The binder covered an exposed β-strand edge and the adjoining, largely hydrophobic surface of a diguanylate cyclase domain-containing protein from an unclassified Exiguobacterium. A 93-residue minibinder, it paired its second strand with that edge and laid its helix alongside. All structures and binding effects described here were predicted by computation, and none was measured.

Target sequence: MFVIRRNKDFFTARSRAETITYAENVLLRLNDPFFFDSTAMQVTPSIGIARYPEDGRTTSLLLIRADEAMYTVKQEEKNAYRFK

Starting binder sequence: GVLFRVRLHVIPPVDPDDGDVVVVEIAGFRVTLVIRRAPDSPDTLEVDVEVEPRRRRRRPTARDRRRARFLAIRVARVVVEELVEQLRRRRRQ

Folding the sequences together gives this model.
Amino acid sequence: MFVIRRNKDFFTARSRAETITYAENVLLRLNDPFFFDSTAMQVTPSIGIARYPEDGRTTSLLLIRADEAMYTVKQEEKNAYRFK
Amino acid sequence: GVLFRVRLHVIPPVDPDDGDVVVVEIAGFRVTLVIRRAPDSPDTLEVDVEVEPRRRRRRPTARDRRRARFLAIRVARVVVEELVEQLRRRRRQ
Repeated sequence: MFVIRRNKDFFTARSRAETITYAENVLLRLNDPFFFDSTAMQVTPSIGIARYPEDGRTTSLLLIRADEAMYTVKQEEKNAYRFK
Repeated sequence: GVLFRVRLHVIPPVDPDDGDVVVVEIAGFRVTLVIRRAPDSPDTLEVDVEVEPRRRRRRPTARDRRRARFLAIRVARVVVEELVEQLRRRRRQ
């Protein structure tokens, strides 16, 4: 029934917009205050995502590309008031 | 190294490809998630979770280790839950 390309696209068919939304939702939830050792904490995380195969076909390359993506997100956060 | 592994049942089944890598820096730690299809099951994702301090530290205390584990679990839970939700939304579309 499904075209072969659709079946292999579980991770690789995610659009750029879907990936950005995913990252934003993760960041938003991780920014929620929480308790550790009875101490309230609130932190500002950074996230980078690398997708097979667009960003690489080996785990080693994907790790490098996820680090690069995280660095890019940090730069965009510094300029966030100008982007979108 | 890998601190723990999460296994997820997903529908529909996925091809046996390498998966995504997610890196999160939070509270002075770096949490790395390697998400891939389990080699033994097309309906299962495996998420390997590693945590390490971002900066050099003298010697981690027991409290430092507990904090790292707590943050790694929190990050993994959020990432996995958002992944599952994104997959469910795609099926409804």

Each variant carried one binder mutation and was compared with the baseline, the best design up to that point.

## Variant 1: Arg66Tyr

Arg66, in the binder's helix, packed against target Phe36 and formed a salt bridge with target Asp37. Replacing it with tyrosine was computed to be unfavorable. The ring still met Phe36, but the salt bridge disappeared, suggesting that the positive charge mattered here.

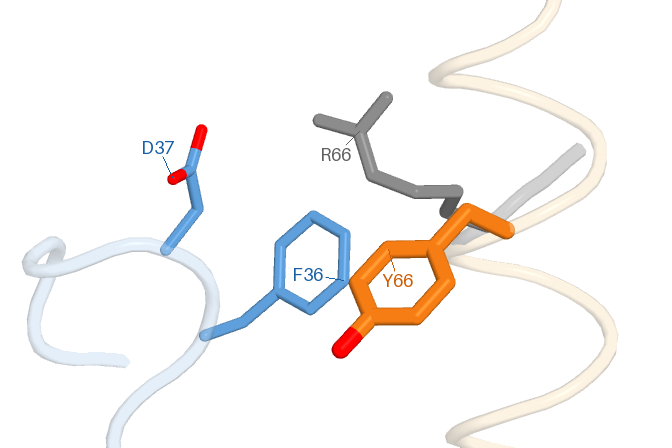
Arg66Tyr with target Phe36 and Asp37, showing the old side chain in gray, the new one in orange and target residues in blue. Only one of the repeated predictions is pictured each time, with dashes for its possible hydrogen bonds; the text goes by what most predictions agree on, which may be fewer bonds.

## Variant 2: Arg89Ser

Near the end of the binder's helix, Arg89 only grazed target Asn25. Serine left predicted affinity about the same. It made no lasting contact with the target, so the arginine had probably contributed little.

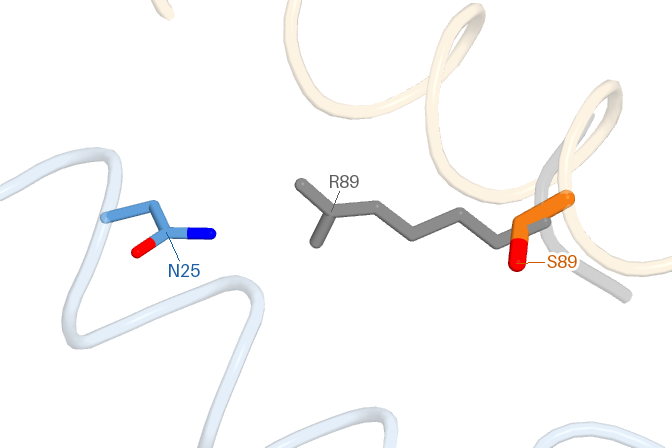
Arg89Ser beside target Asn25.

## Variant 3: Gln86Leu

Gln86, also helical, hydrogen-bonded to target Arg14 and the backbone of target Glu18. Its mutation to leucine was computed to be neutral. Leucine packed against target Tyr22, perhaps offsetting the lost hydrogen bonds, while binder Asp20 switched its salt bridge from target Arg14 to Arg51.

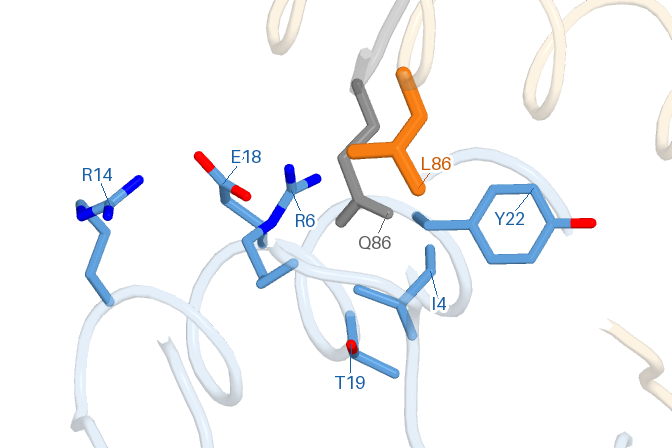
Gln86Leu with target residues including Arg14, Glu18 and Tyr22.

## Variant 4: Ile26Val

Ile26, on the binder's pairing strand, rested against target Val43 and Pro45. Predicted affinity was lower with valine. Both contacts survived, but the binder shifted, and its Gln86 lost the hydrogen bond to target Arg14 while packing against target Glu18. The smaller side chain may have filled the site less well.

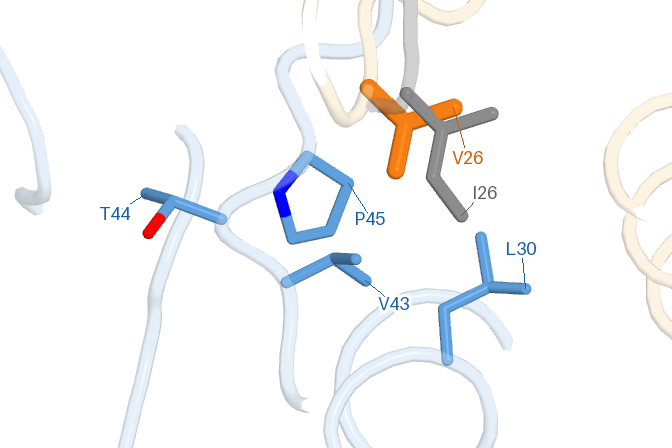
Ile26Val with target Leu30, Val43, Thr44 and Pro45.

## Variant 5: Glu25Gln

Binder Glu25 paired through its backbone with target Ser46, packed on Met70 and formed a salt bridge with Lys74. Glutamine made little difference to predicted affinity. The first two contacts remained, suggesting that the lost salt bridge was dispensable. Binder Asp17 also left target Tyr52, and binder Asp20 again exchanged target Arg14 for Arg51.

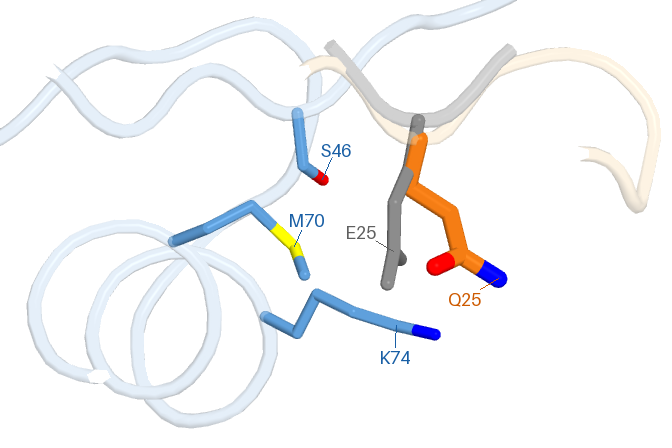
Glu25Gln with target Ser46, Met70 and Lys74.

## Variant 6: Ile26Leu

Binder Ile26, lying against target Val43 and Pro45, was next changed to leucine. The mutation was computed to be unfavorable. Leucine touched the same residues, so the contacts did not explain the result. Taken with valine, it suggested a need for both isoleucine's size and its β-branched shape, which suits strands.

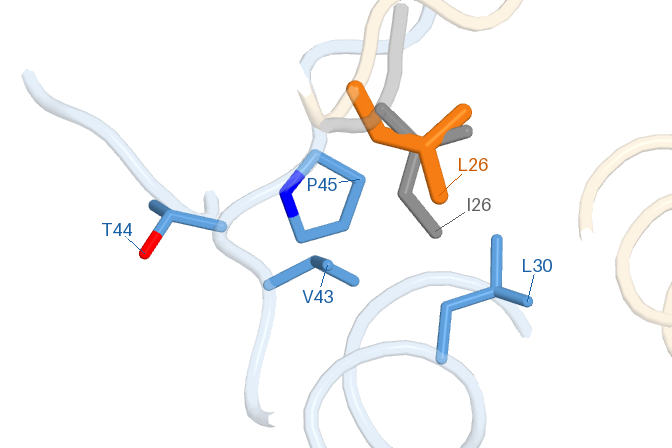
Ile26Leu with target Leu30, Val43, Thr44 and Pro45.

## Variant 7: Arg74Tyr

From the binder's helix, Arg74 hydrogen-bonded to the backbone of target Arg29 and Asp32 and packed on Phe34. Tyrosine lowered predicted affinity. It kept the Arg29 and Phe34 contacts and reached target Leu30, but lost Asp32; binder Gln86 also lost its bond to target Arg14. A single hydroxyl probably could not replace a guanidinium group, which can bridge backbone carbonyls.

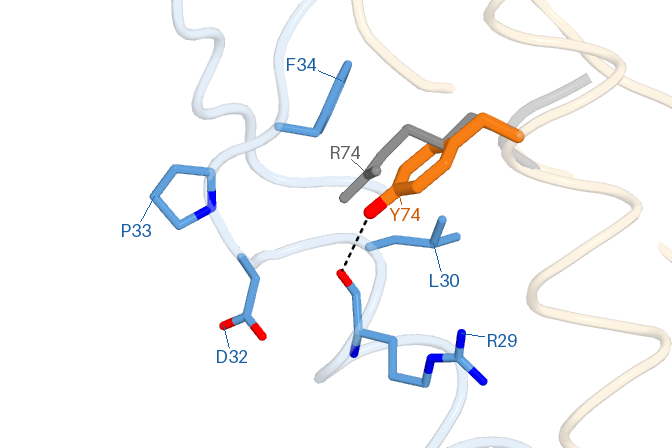
Arg74Tyr with target Arg29, Leu30, Asp32 and Phe34.

## Variant 8: Val21Ala

Val21, on the binder's strand, paired with the backbone of target Ala50 and packed against Leu62, Leu63 and Ala66. With alanine, predicted affinity was essentially unchanged. The Ala66 contact was lost, as was the salt bridge from binder Arg90 to target Glu18. Binder Thr32 and Val34 now touched target Leu63, possibly compensating.

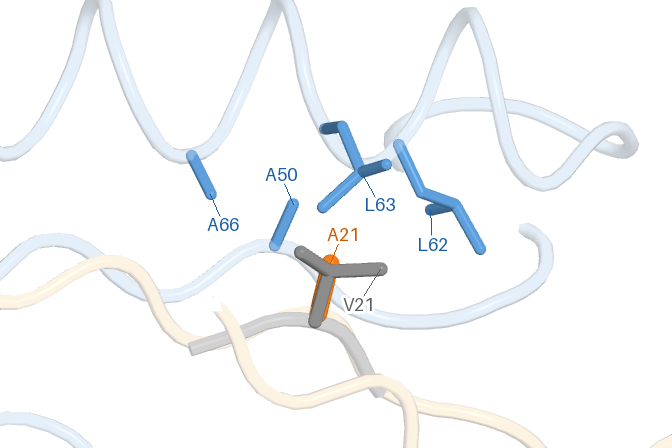
Val21Ala with target Ala50, Leu62, Leu63 and Ala66.

## Variant 9: Val24Glu

Val24 sat midway along the binder's pairing strand, against target Ile47. Glutamate was computed to be strongly unfavorable. The complex could not be modelled with confidence, leaving the new contacts unknown. Burying a charge among hydrophobic side chains was the likely cost.

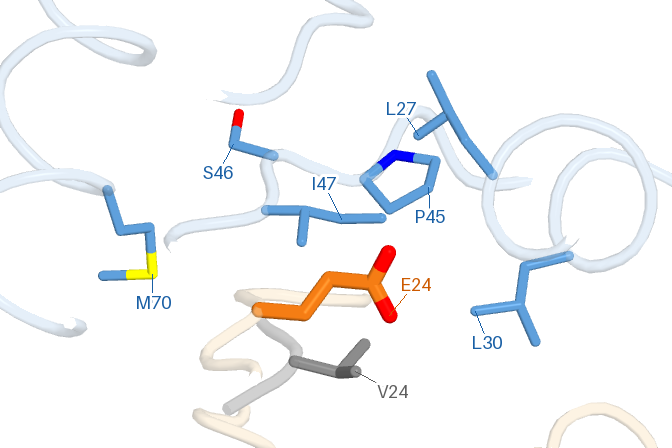
Val24Glu with target residues including Leu27, Leu30 and Ile47.

## Variant 10: Arg67Leu

Arg67, in the binder's helix, lay against target Phe36 without forming a salt bridge. Predicted affinity was higher with leucine, and the variant became the baseline. Leucine retained Phe36 and added target Met41. These nonpolar neighbors probably suited a hydrophobic side chain better than an unpaired charge.

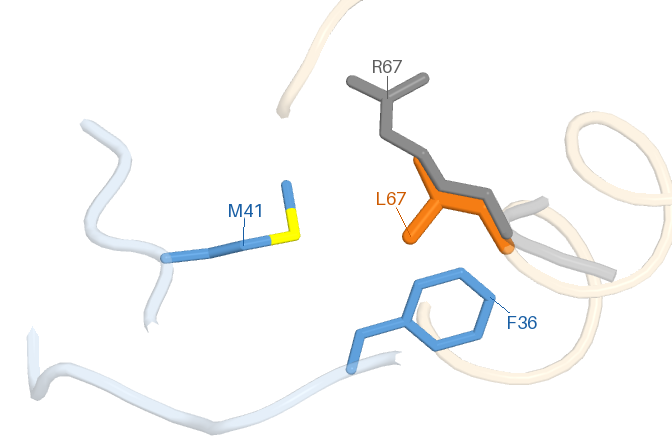
Arg67Leu with target Phe36 and Met41.

## Variant 11: Asp20Arg

At the start of the binder's pairing strand, Asp20 packed on target Phe11 and Arg51 and formed a salt bridge with Arg14. Reversing its charge with arginine was computed to be favorable, and this mutation joined Arg67Leu in the baseline. Arg20 lost Phe11 and Arg14 and packed against target Arg51 despite their like charges, which offered no clear explanation. The binder also shifted: its Asp17 met target Pro53, its Val24 reached target Leu30, and its Leu87 left target Phe10. The gain may have come from this repositioning.

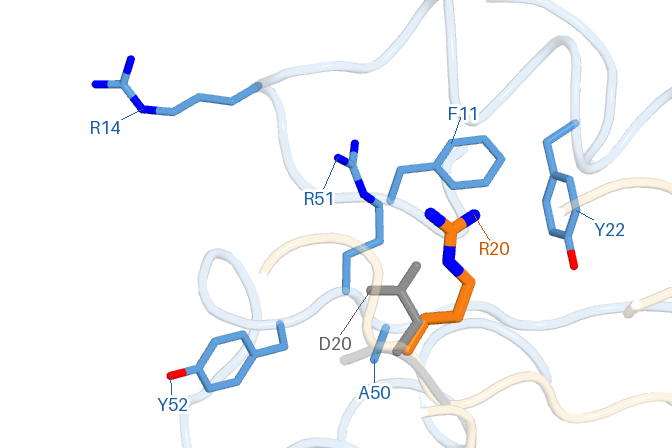
Asp20Arg with target residues including Phe11, Arg14 and Arg51.

## Variant 12: Val78Gln

Val78, in the binder's helix, contacted target Val26, Arg29 and Leu30. Predicted affinity held roughly steady with glutamine, which kept the latter two. Binder Val24 lost target Leu30, and target Arg29 lost its salt bridge to binder Glu81 and its packing with binder Glu82. A new hydrogen bond from Glu82 to target Asn25 may have partly compensated.

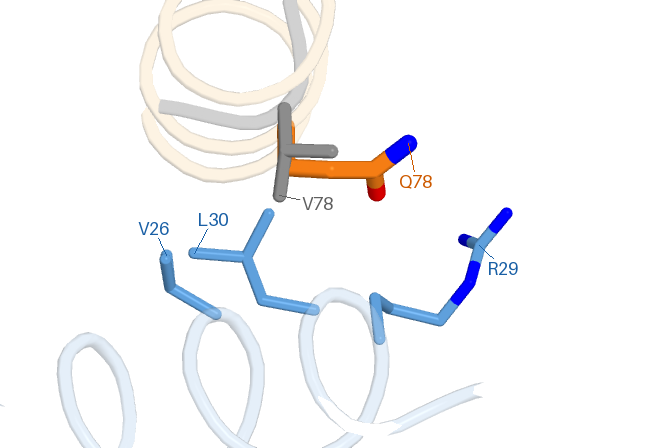
Val78Gln with target Val26, Arg29 and Leu30.

## Variant 13: Gln86Leu

Leucine was tried again at binder Gln86, which now hydrogen-bonded only to the backbone of target Glu18. The computed effect was once more neutral. Leucine packed on target Glu18 and Tyr22, apparently an even trade for the hydrogen bond.

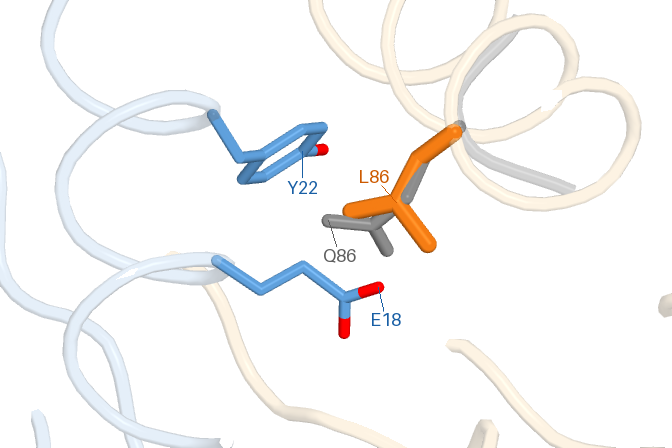
Gln86Leu with target Glu18 and Tyr22.

## Variant 14: Leu83Tyr

Leu83 packed from the binder's helix onto target Tyr22. Mutation to tyrosine gave similar predicted affinity. The larger ring kept that contact without adding others. Binder Arg20 moved away from target Arg51, hinting that their contact was not essential.

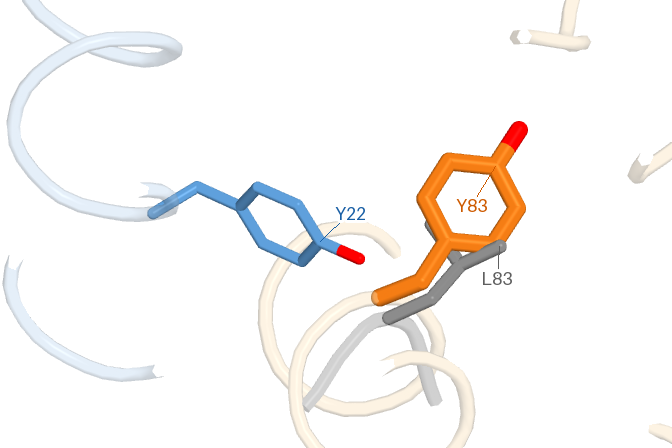
Leu83Tyr beside target Tyr22.

## Variant 15: Glu82Ile

In the binder's helix, Glu82 contacted target Tyr22, Asn25 and Val26, and both packed on and formed a salt bridge with Arg29. Isoleucine was computed to be neither favorable nor unfavorable. It preserved the packing without the salt bridge, so covering this patch seemed to matter more than charge.

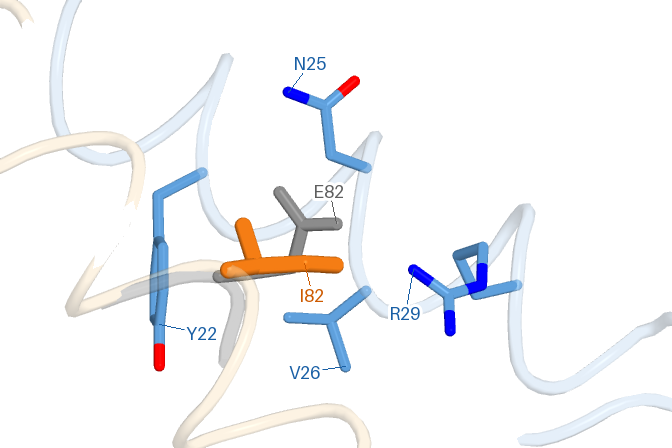
Glu82Ile with target Tyr22, Asn25, Val26 and Arg29.

## Variant 16: Glu81Asp

Binder Glu81, also in the helix, formed a salt bridge with target Arg29. Shortening it to aspartate had no appreciable effect on predicted affinity. The bridge persisted, presumably because the flexible arginine could reach either acid.

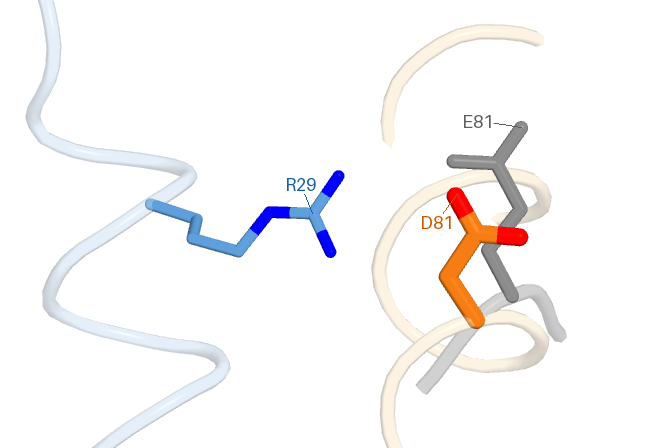
Glu81Asp beside target Arg29.

## Final design and target preferences

The best design was variant 11, carrying Arg67Leu and Asp20Arg. Its interface was modelled with confidence, and its predicted affinity was much higher than that of the starting binder.

Final binder sequence: GVLFRVRLHVIPPVDPDDGRVVVVEIAGFRVTLVIRRAPDSPDTLEVDVEVEPRRRRRRPTARDRRLARFLAIRVARVVVEELVEQLRRRRRQ

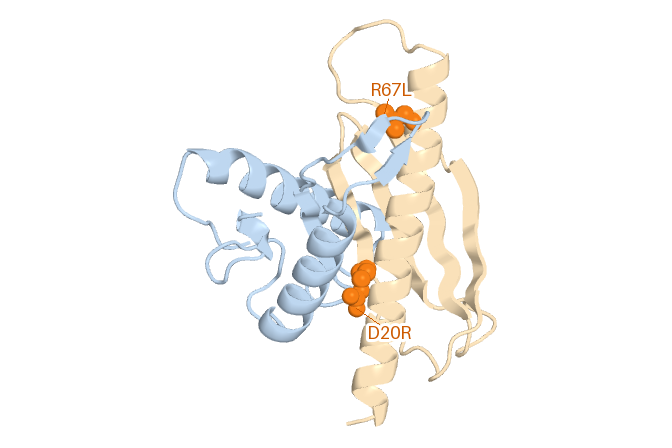
The final complex, with the target in pale blue, the binder in pale orange and the mutated side chains as orange spheres.

The predictions favored a binder strand whose residues 21, 23 and 25 paired with the backbone of target Ala50, Gly48 and Ser46. Along it, they favored hydrophobic valine at binder position 24, against target Leu30 and Ile47, and isoleucine at 26, against target Val43 and Pro45. Arginine outperformed aspartate at binder position 20, possibly through an indirect effect.

On the binder's helix, the predictions favored leucine at 67 against target Phe36 and Met41, arginine at 66 to pair with target Asp37, and arginine at 74 to bond with the target backbone. Binder Phe70, Leu71 and Val75 covered target Phe34, Phe36 and Leu30, but were not varied. Binder positions 21, 25, 78, 81, 82, 83, 86 and 89 tolerated the mutations tried without gaining from them. The changes predicted to be worth avoiding were tyrosine at 66 or 74, valine or leucine at 26 and, above all, a buried acid at 24.